# Mutations in a minibinder against elongation factor P

The target was elongation factor P from Alphaproteobacteria, possibly a single domain of it.

Target sequence: MKINGNQIKIGNVLEHKGSLFVVTKTQAVKPGKGGAFNQVEMKSIIDNTKLNERFRADEIVERVRIDSESYQFLYSNDSELIFMNSNTYEQISVNQSMLDEKNHS

Starting binder sequence: QQAIVFRVSKDNREYFLKAAARFYLAIQSGDFEKAENILEFFYDYYKNEDPEFGAYLKEQLEEVRERRKRKKERQ

Structure prediction before any mutation:
């Protein structure tokens, strides 16, 4: 869903630069010259590394919806991890080879 | 480690389930710092959006932190 930069709150997850980030700090700034902006610190879903960004107050930002499903881990094998949707009981596999796209050291 | 229930966004299911999978792999390999970092992401998301689930995640996070301490002390 779309929100303005001044609507960003702590705990929001944003889609930004092709990834997801959880907002951990915000600070609204109204400088004497230039437009108002929101100074945001957020952490990557992949490795929890910090990113500091400024968003103009009127800038459009993509927020992740809260419409949530529940999954639980069932088991793993040598190549996959198996999760089950707690509502539908559908099983979904996550292949371990698809997880090594980024450095996780 | 206990099986954790993960709540995920429908529109971003792949990202969230991959994060959950990375968490379990980190636990299995004994990389509790990585496991802690991943679980902190879920906690930061849910502590404001669903405080009850956030509290559940905080309990799980504390268990991971304890395992990290025990492993570090053995080294």
């Amino acid at each position: 869903m779309k929100i303005n930069g001044n609507q960003i709150k702590i705990g929001n997850v944003l889609e930004h630069k092709g990834s997801l980030f959880v907002v951990t700090k915000t600070q609204a700034v109204k400088p004497g010259k230039g437009g108002a902006f929101n100074q945001v610190e957020m952490k990557s879903i992949i490795d929890n590394t910090k990113l500091n960004e400024r968003f103009r107050a009127d800038e459009i930002v993509e927020r992740v919806r809260i419409d949530s499903e529940s999954y639980q881990f069932l088991y793993s094998n040598d190549s996959e991890l198996i999760f089950m949707n707690s509502n539908t009981y559908e099983q979904i596999s996550v292949n371990q080879s698809m997880l090594d796209e980024k450095n996780h050291s | 480690q206990q099986a954790i229930v993960f709540r995920v966004s429908k529109d971003n299911r792949e990202y969230f389930l991959k994060a959950a999978a990375r968490f379990y792999l980190a636990i299995q390999s004994g990389d509790f710092e990585k496991a802690e970092n991943i679980l902190e992401f879920f906690y930061d998301y849910y502590k404001n959006e669903d405080p009850e689930f956030g509290a559940y995640l905080k309990e799980q996070l504390e268990e991971v932190r304890e395992r990290r301490k025990r492993k570090k002390e053995r080294q």

All structures and changes in binding came from prediction, not from measurement.

## The binder's strand and the start of its first helix

The first mutant was Phe6Ile + Asn48Leu. Binder Phe6 had formed a backbone-to-backbone hydrogen bond with target Tyr71, while binder Asn48, in the second helix, had grazed target Ile10 and Gly11. The mutant was predicted to bind worse than the starting design and was dropped. It could not be placed reliably on the target, so contacts offered no explanation.

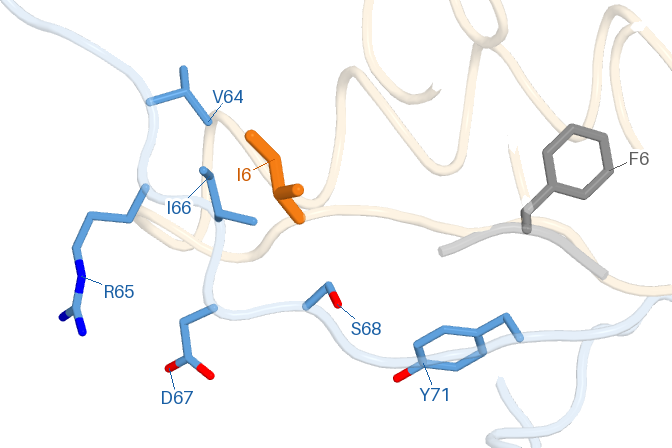
Phe6Ile, overlaid on the earlier pose near target Ile66, Ser68 and Tyr71, with the old side chain gray, the new one orange and target residues blue. The close-ups each come from a single predicted structure, whose polar contacts are dashed; the text goes by what most predictions agree on, which may be fewer bonds.

Val5Ile added a methyl group to a loop residue that had lightly touched target Ser70, Tyr71 and Gln72. The predicted effect was negative, and the starting design was retained. No dependable binding mode emerged to show why.

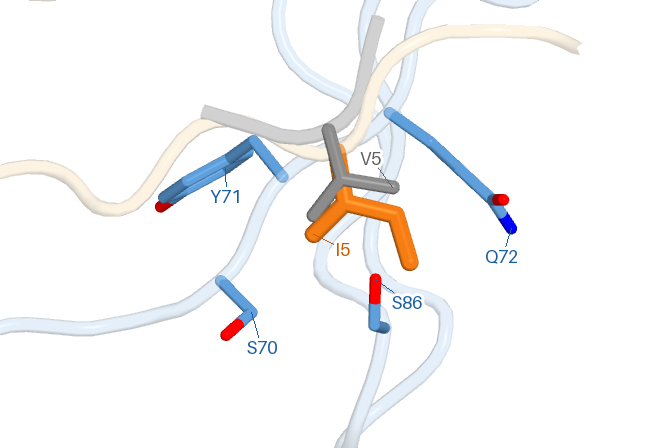
Val5Ile beside target Ser70, Tyr71, Gln72 and Ser86.

Val5Ile + Tyr15His paired the same mutation with one in the first helix, where Tyr15 had rested on target Leu20 and hydrogen-bonded to the backbone of target Gly18. The modelled interface improved, and both mutations were carried forward. Ile5 made only glancing contacts, while His15 stayed on target Leu20 without the hydrogen bond. Since Val5Ile alone had been unfavorable, the gain pointed to histidine, at least alongside Ile5. Its smaller ring may have fitted this site more easily.

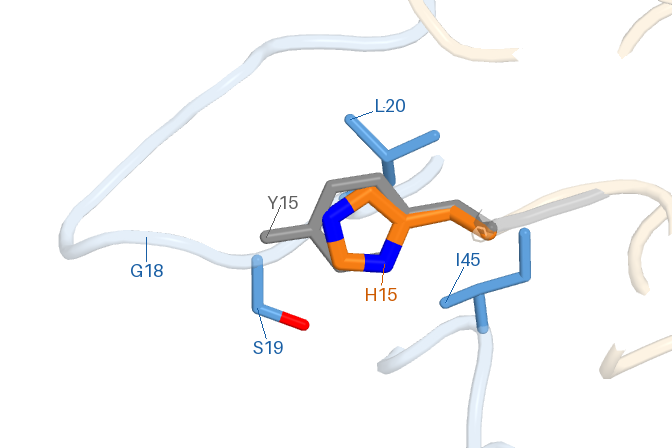
Tyr15His near target Gly18, Ser19, Leu20 and Ile45.

## The contact faces of the two helices

Lys18Val + Glu49Gln altered both helices. Lys18 had lain against target Met98 and Leu99, and Glu49 had formed a salt bridge with target Arg63 while touching target Ile66. Predicted affinity decreased sharply relative to the best design so far. Val18 reached only target Leu99, and Gln49 kept target Ile66 but traded the salt bridge for a hydrogen bond to the backbone of target Gly11. The lost charge pair or the shorter reach at position 18 could have been responsible.

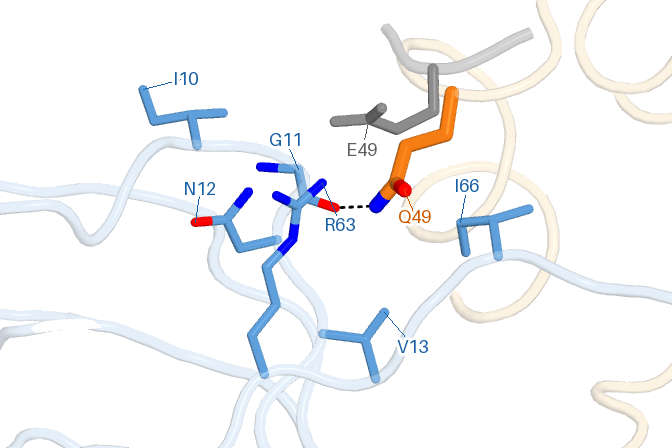
Glu49Gln among target Gly11, Val13, Arg63 and Ile66.

Phe41Met + Glu49Asp shortened the same glutamate and replaced a second-helix ring that had covered target Val13, Phe21, Val22, Ser44 and Ile45. The pair was computed to be highly unfavorable. Met41 retained only target Ile45, Asp49 lost the salt bridge, and binder His15 and Phe16 came away from target Leu20. A flexible methionine probably covered this largely nonpolar patch poorly, although the shorter acid may also have contributed.

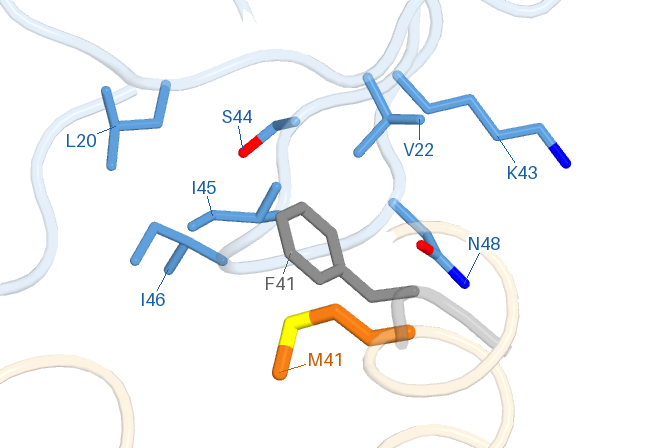
Phe41Met facing target Leu20, Val22, Ser44 and Ile45.

Arg13Asn changed a first-helix residue that had made a salt bridge with target Glu69 and had both packed against and hydrogen-bonded to target Tyr71. The modelled interface deteriorated greatly. Asn13 only brushed that tyrosine, suggesting that a short, neutral amide could replace neither the reach nor the charged tip of arginine.

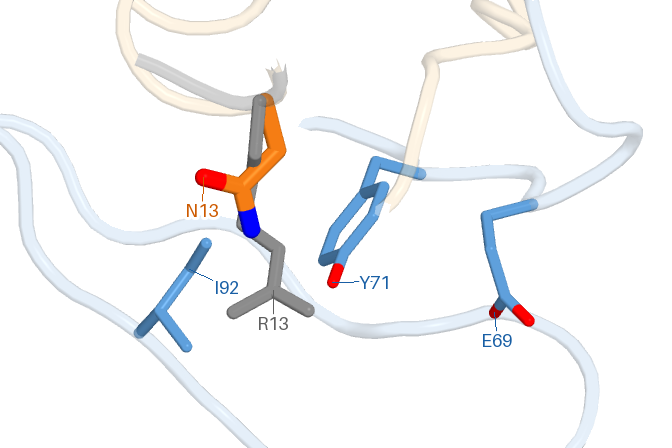
Arg13Asn with target Glu69, Tyr71 and Ile92.

In Arg22Lys + Phe41Glu, the original arginine had leaned on target Leu99, and the phenylalanine on the patch around target Val22 and Ile45. This mutant was predicted to bind far worse. Its position on the target was uncertain. Burying a carboxylate against nonpolar side chains would be costly, but that explanation could not be separated from an effect of Lys22.

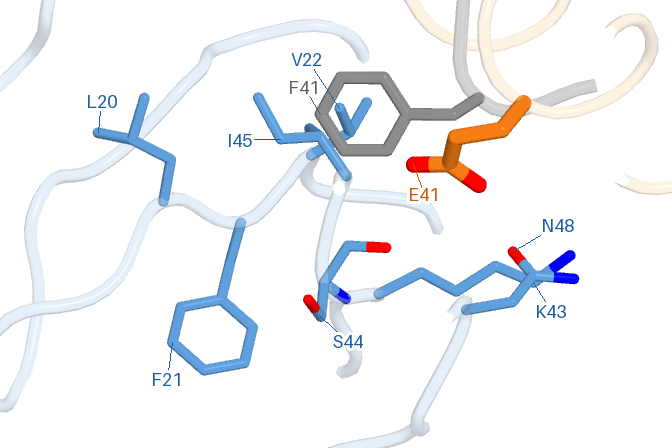
Phe41Glu near target Phe21, Val22, Lys43 and Ile45.

His15Tyr + Ala21Arg restored the tyrosine beside target Leu20 and enlarged an alanine nestled among target Leu81, Phe83, Val94 and Leu99. The predicted effect was strongly negative, and no trustworthy pose was found. Arginine was probably too large and polar for that hydrophobic pocket. However, Tyr15 with Ile5 had already lacked a reliable pose, so Arg21 could not take all the blame.

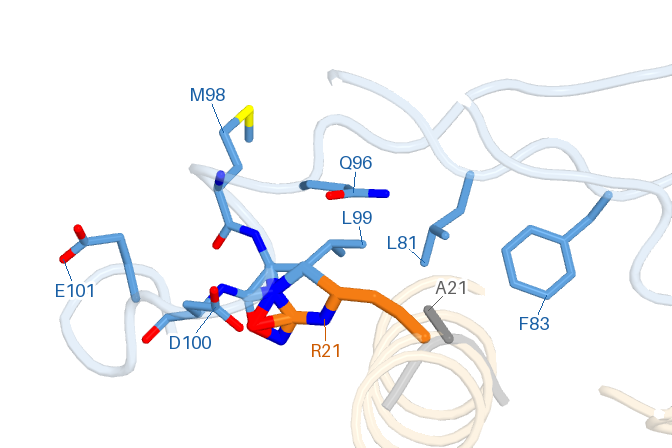
Ala21Arg beside target Leu81, Phe83, Gln96 and Leu99.

Lys18Arg + Phe41Leu kept the charge next to target Met98 and Leu99 and the nonpolar character over the target's Val22 and Ile45 patch. A large decrease in predicted affinity followed. Arg18 touched only target Leu99, Leu41 met only target Val22 and Lys43, and binder Asp44 lost its contact with target Val22. Hydrophobicity without a broad ring may have been insufficient at position 41, though Arg18 could have shared the cost.

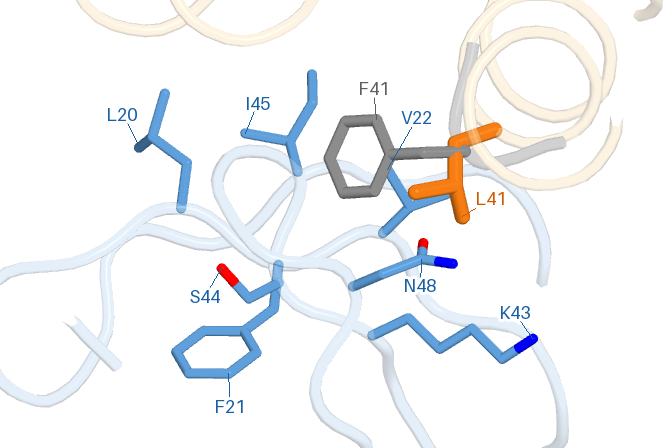
Phe41Leu against target Val22, Lys43, Ser44 and Ile45.

Glu14Arg + Arg22Ile changed two first-helix residues, the former skimming target Met98 and the latter resting on target Leu99. The combination was computed to be unfavorable, leaving Val5Ile + Tyr15His as the best design so far. Ile22 preserved its packing, but Arg14 found no stable partner and binder Lys18 left target Met98. The new positive charge, one helical turn away, may have displaced that lysine.

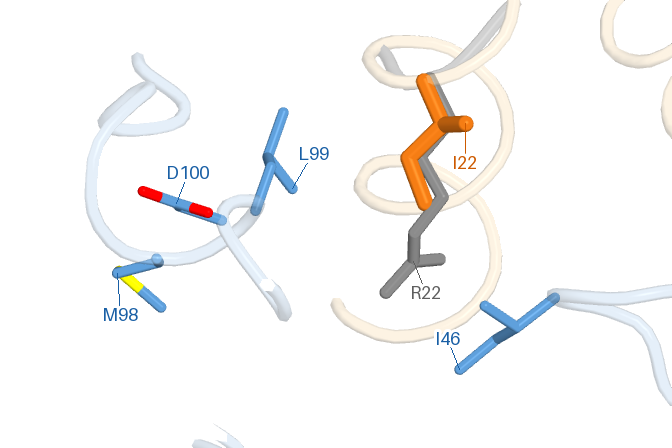
Arg22Ile near target Ile46, Met98, Leu99 and Asp100.

Tyr45Val shrank a second-helix residue that had contacted target Val13 and Ile66 and hydrogen-bonded to the backbone of target Arg65. Predicted affinity increased, and the mutation was kept. Val45 settled against target Val13 and Val22, and neighboring binder Tyr46 gained contacts with target Ile66 and Ser68, although binder Phe41 lost target Val13. The compact side chain seemed to suit the aliphatic surface and let its neighbor approach.

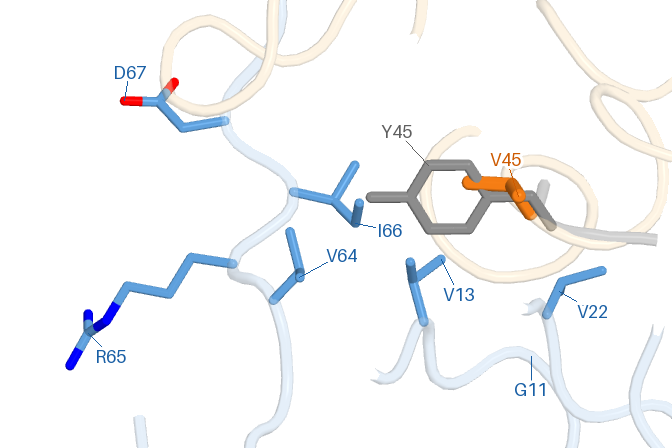
Tyr45Val among target Val13, Val22, Arg65 and Ile66.

Leu25Phe + Phe41Asp replaced a leucine lying on target Leu81 and Gln96, together with the ring that now covered target Val22, Ser44 and Ile45. Much worse binding was predicted. Both new residues made only faint contacts, and a new salt bridge between binder Asp44 and target Lys43 did not compensate. The likely cause was lost nonpolar packing on one or both helices.

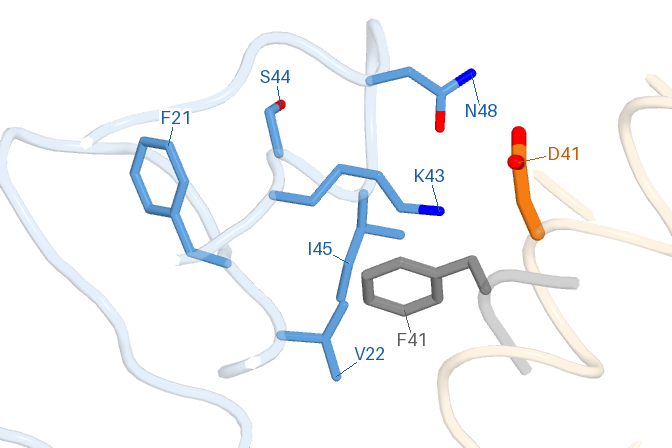
Phe41Asp facing target Val22, Lys43, Ile45 and Asn48.

## The strand, its adjoining loop and nearby helix positions

Ser9Pro + Asp11Glu changed two loosely engaged residues. Ser9, in the strand, had grazed target Val64, Arg65, Asp67 and Ser68, while Asp11, in the loop, had scarcely reached target Arg65. The mutant was predicted to bind better and became the best design so far. Pro9 packed against target Ile66, and Glu11 lay along target Arg65 and hydrogen-bonded to its backbone. Binder Phe16 also gained target Val13, and binder Asp44 formed a salt bridge with target Lys43. Proline's rigidity and glutamate's extra length may both have helped, but neither was tested alone.

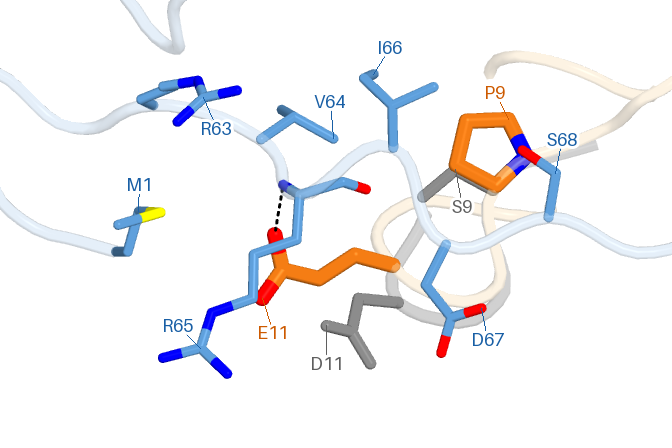
Ser9Pro + Asp11Glu along target Val64, Arg65, Ile66, Asp67 and Ser68.

In Lys18Val + Tyr46Phe, the lysine had touched target Leu99, and the tyrosine had covered target Ile66 and Ser68 while hydrogen-bonding to the serine. The modelled interface deteriorated. Both replacements kept those packing partners, but Phe46 lacked the hydroxyl needed for the hydrogen bond. That loss was a plausible cause, as was valine's weak preference for helices.

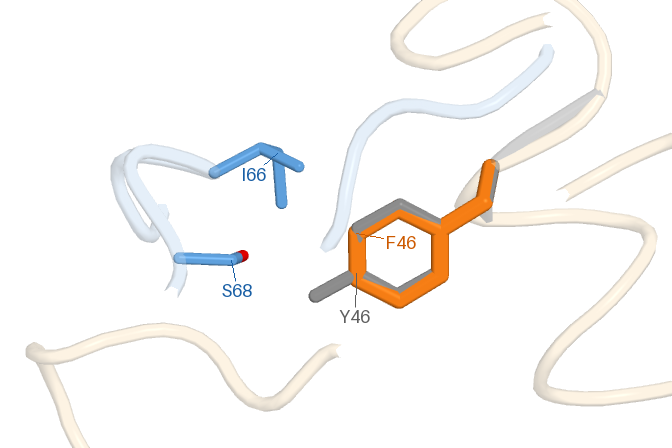
Tyr46Phe beside target Ile66 and Ser68.

Val8Trp + Arg13Lys altered two residues that had pressed against target Tyr71. Val8 had also paired its backbone with target Glu69, and Arg13 had hydrogen-bonded to the tyrosine. Predicted affinity decreased steeply. Trp8 kept its contacts and added target Phe83, but Lys13 had no lasting partner, binder Leu17 left target Tyr71, and binder Lys10 lost a salt bridge with target Asp67. As with Arg13Asn, removing the guanidinium group probably mattered, and the bulky indole may also have crowded its neighbors.

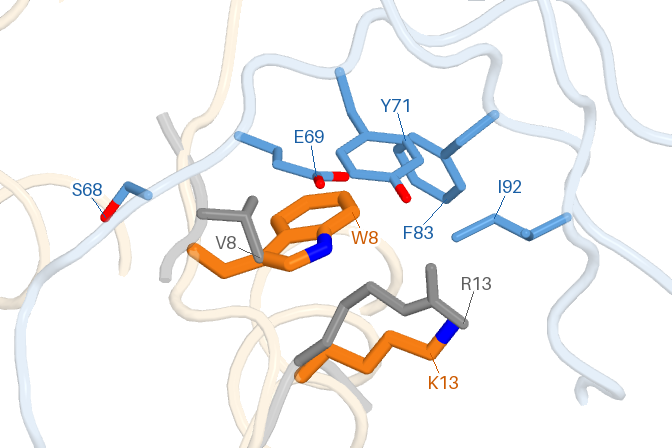
Val8Trp + Arg13Lys around target Glu69, Tyr71, Phe83 and Ile92.

Glu14Gly removed a first-helix side chain that had made no persistent contact with the target. Predicted binding was essentially unchanged, and the mutation was not adopted. Gly14 likewise had no partner, consistent with a position that contributed little directly to the interface.

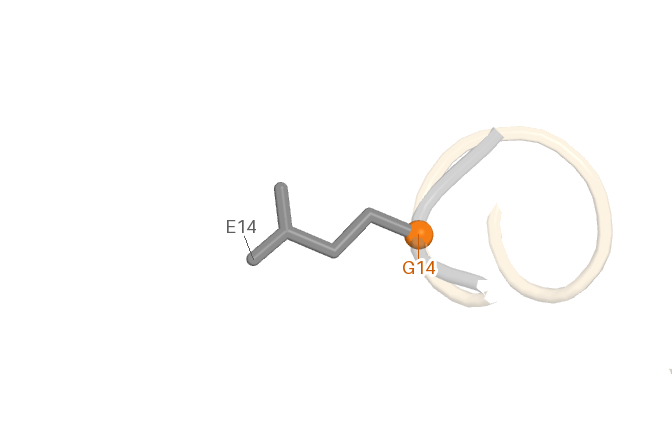
Glu14Gly, with no target residue near enough to be drawn.

Phe6Leu + Glu40Arg changed the strand residue paired with the backbone of target Tyr71 and a second-helix acid on the fringe of target Lys43 and Asn48. Together they were computed to be very unfavorable. Leu6 kept the backbone bond and Arg40 remained peripheral, but binder Arg7 left target Glu69 and binder Asp44 lost its salt bridge with target Lys43. Reversing the charge near that lysine may have disrupted the pairing, although losing the ring could also have unsettled the strand.

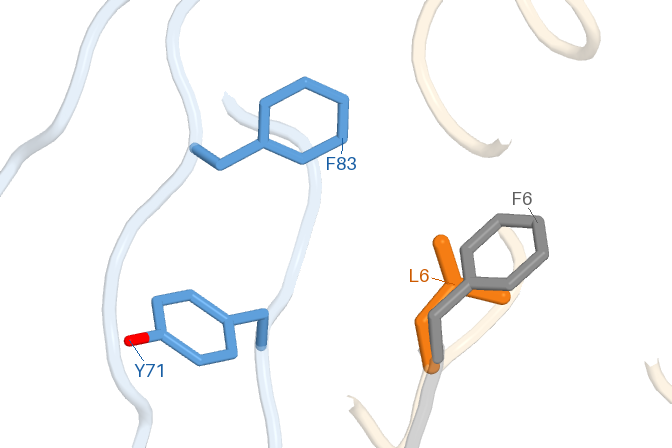
Phe6Leu near target Tyr71 and Phe83.

Glu11Lys + Glu49Phe replaced the loop glutamate that had engaged target Arg65 and the helix glutamate that had rested on target Ile66. The predicted effect was large and negative, so neither was kept. Lys11 had no steady contact, and although Phe49 still touched target Ile66, binder Pro9 and Val45 no longer did. Repulsion between Lys11 and target Arg65, or crowding by the new ring, could have accounted for the result.

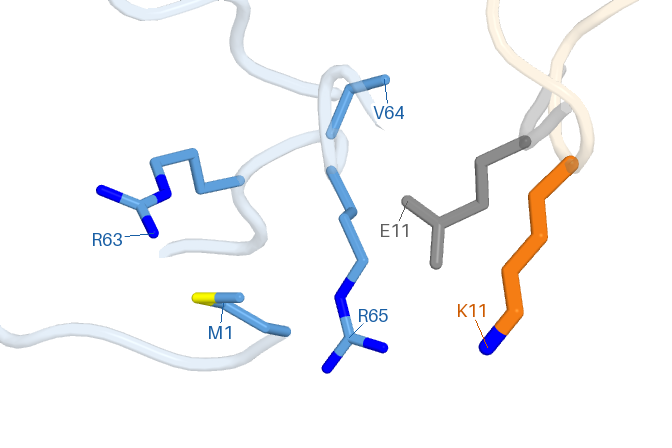
Glu11Lys near target Met1, Arg63, Val64 and Arg65.

## The whole interface

The best design overall carried Val5Ile + Ser9Pro + Asp11Glu + Tyr15His + Tyr45Val. It was predicted to bind far better than the starting design, and its interface was modelled with confidence.

Final binder sequence: QQAIIFRVPKENREHFLKAAARFYLAIQSGDFEKAENILEFFYDVYKNEDPEFGAYLKEQLEEVRERRKRKKERQ

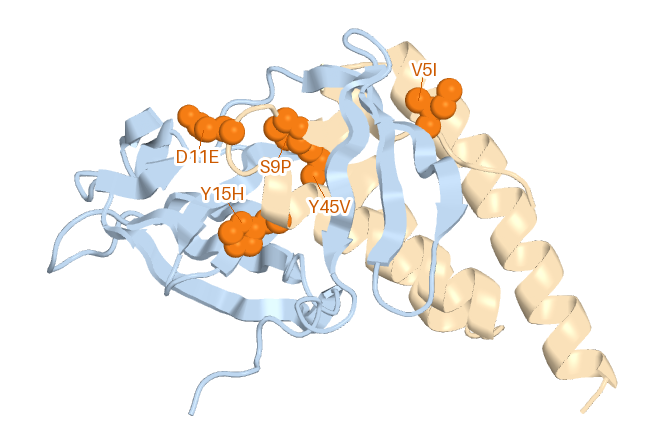
The final complex, with the target pale blue, the binder pale orange and side chains that differ from the start shown as orange spheres.

The predictions favored a binder whose backbone at Phe6, Val8 and Lys10 paired with target Tyr71, Glu69 and Asp67, respectively. Proline at binder position 9 and glutamate at 11 were favored as a pair, engaging target Ile66 and Arg65. In the first helix, the clearest preference was for arginine at 13, reaching target Tyr71, and histidine was preferred to tyrosine at 15 when Ile5 was present. Binder Leu17, Ala20, Ala21 and Leu25 supplied nonpolar cover for the surface around target Leu81 and Phe83, though none was varied alone.

In the second helix, the predictions favored a compact valine at 45 against target Val13 and Val22, with Tyr46 hydrogen-bonding to target Ser68 and Asp44 pairing with target Lys43. They also supported keeping the broad ring of Phe41 and the glutamate at 49: every mutant that replaced either was predicted to bind far worse, although each carried a second mutation.

The predictions argued most directly against shortening binder Arg13. With less certainty, because the mutations came in pairs, they also disfavored bulky residues at binder positions 8 and 21, positive charges at 11 and 40, and replacement of Lys18.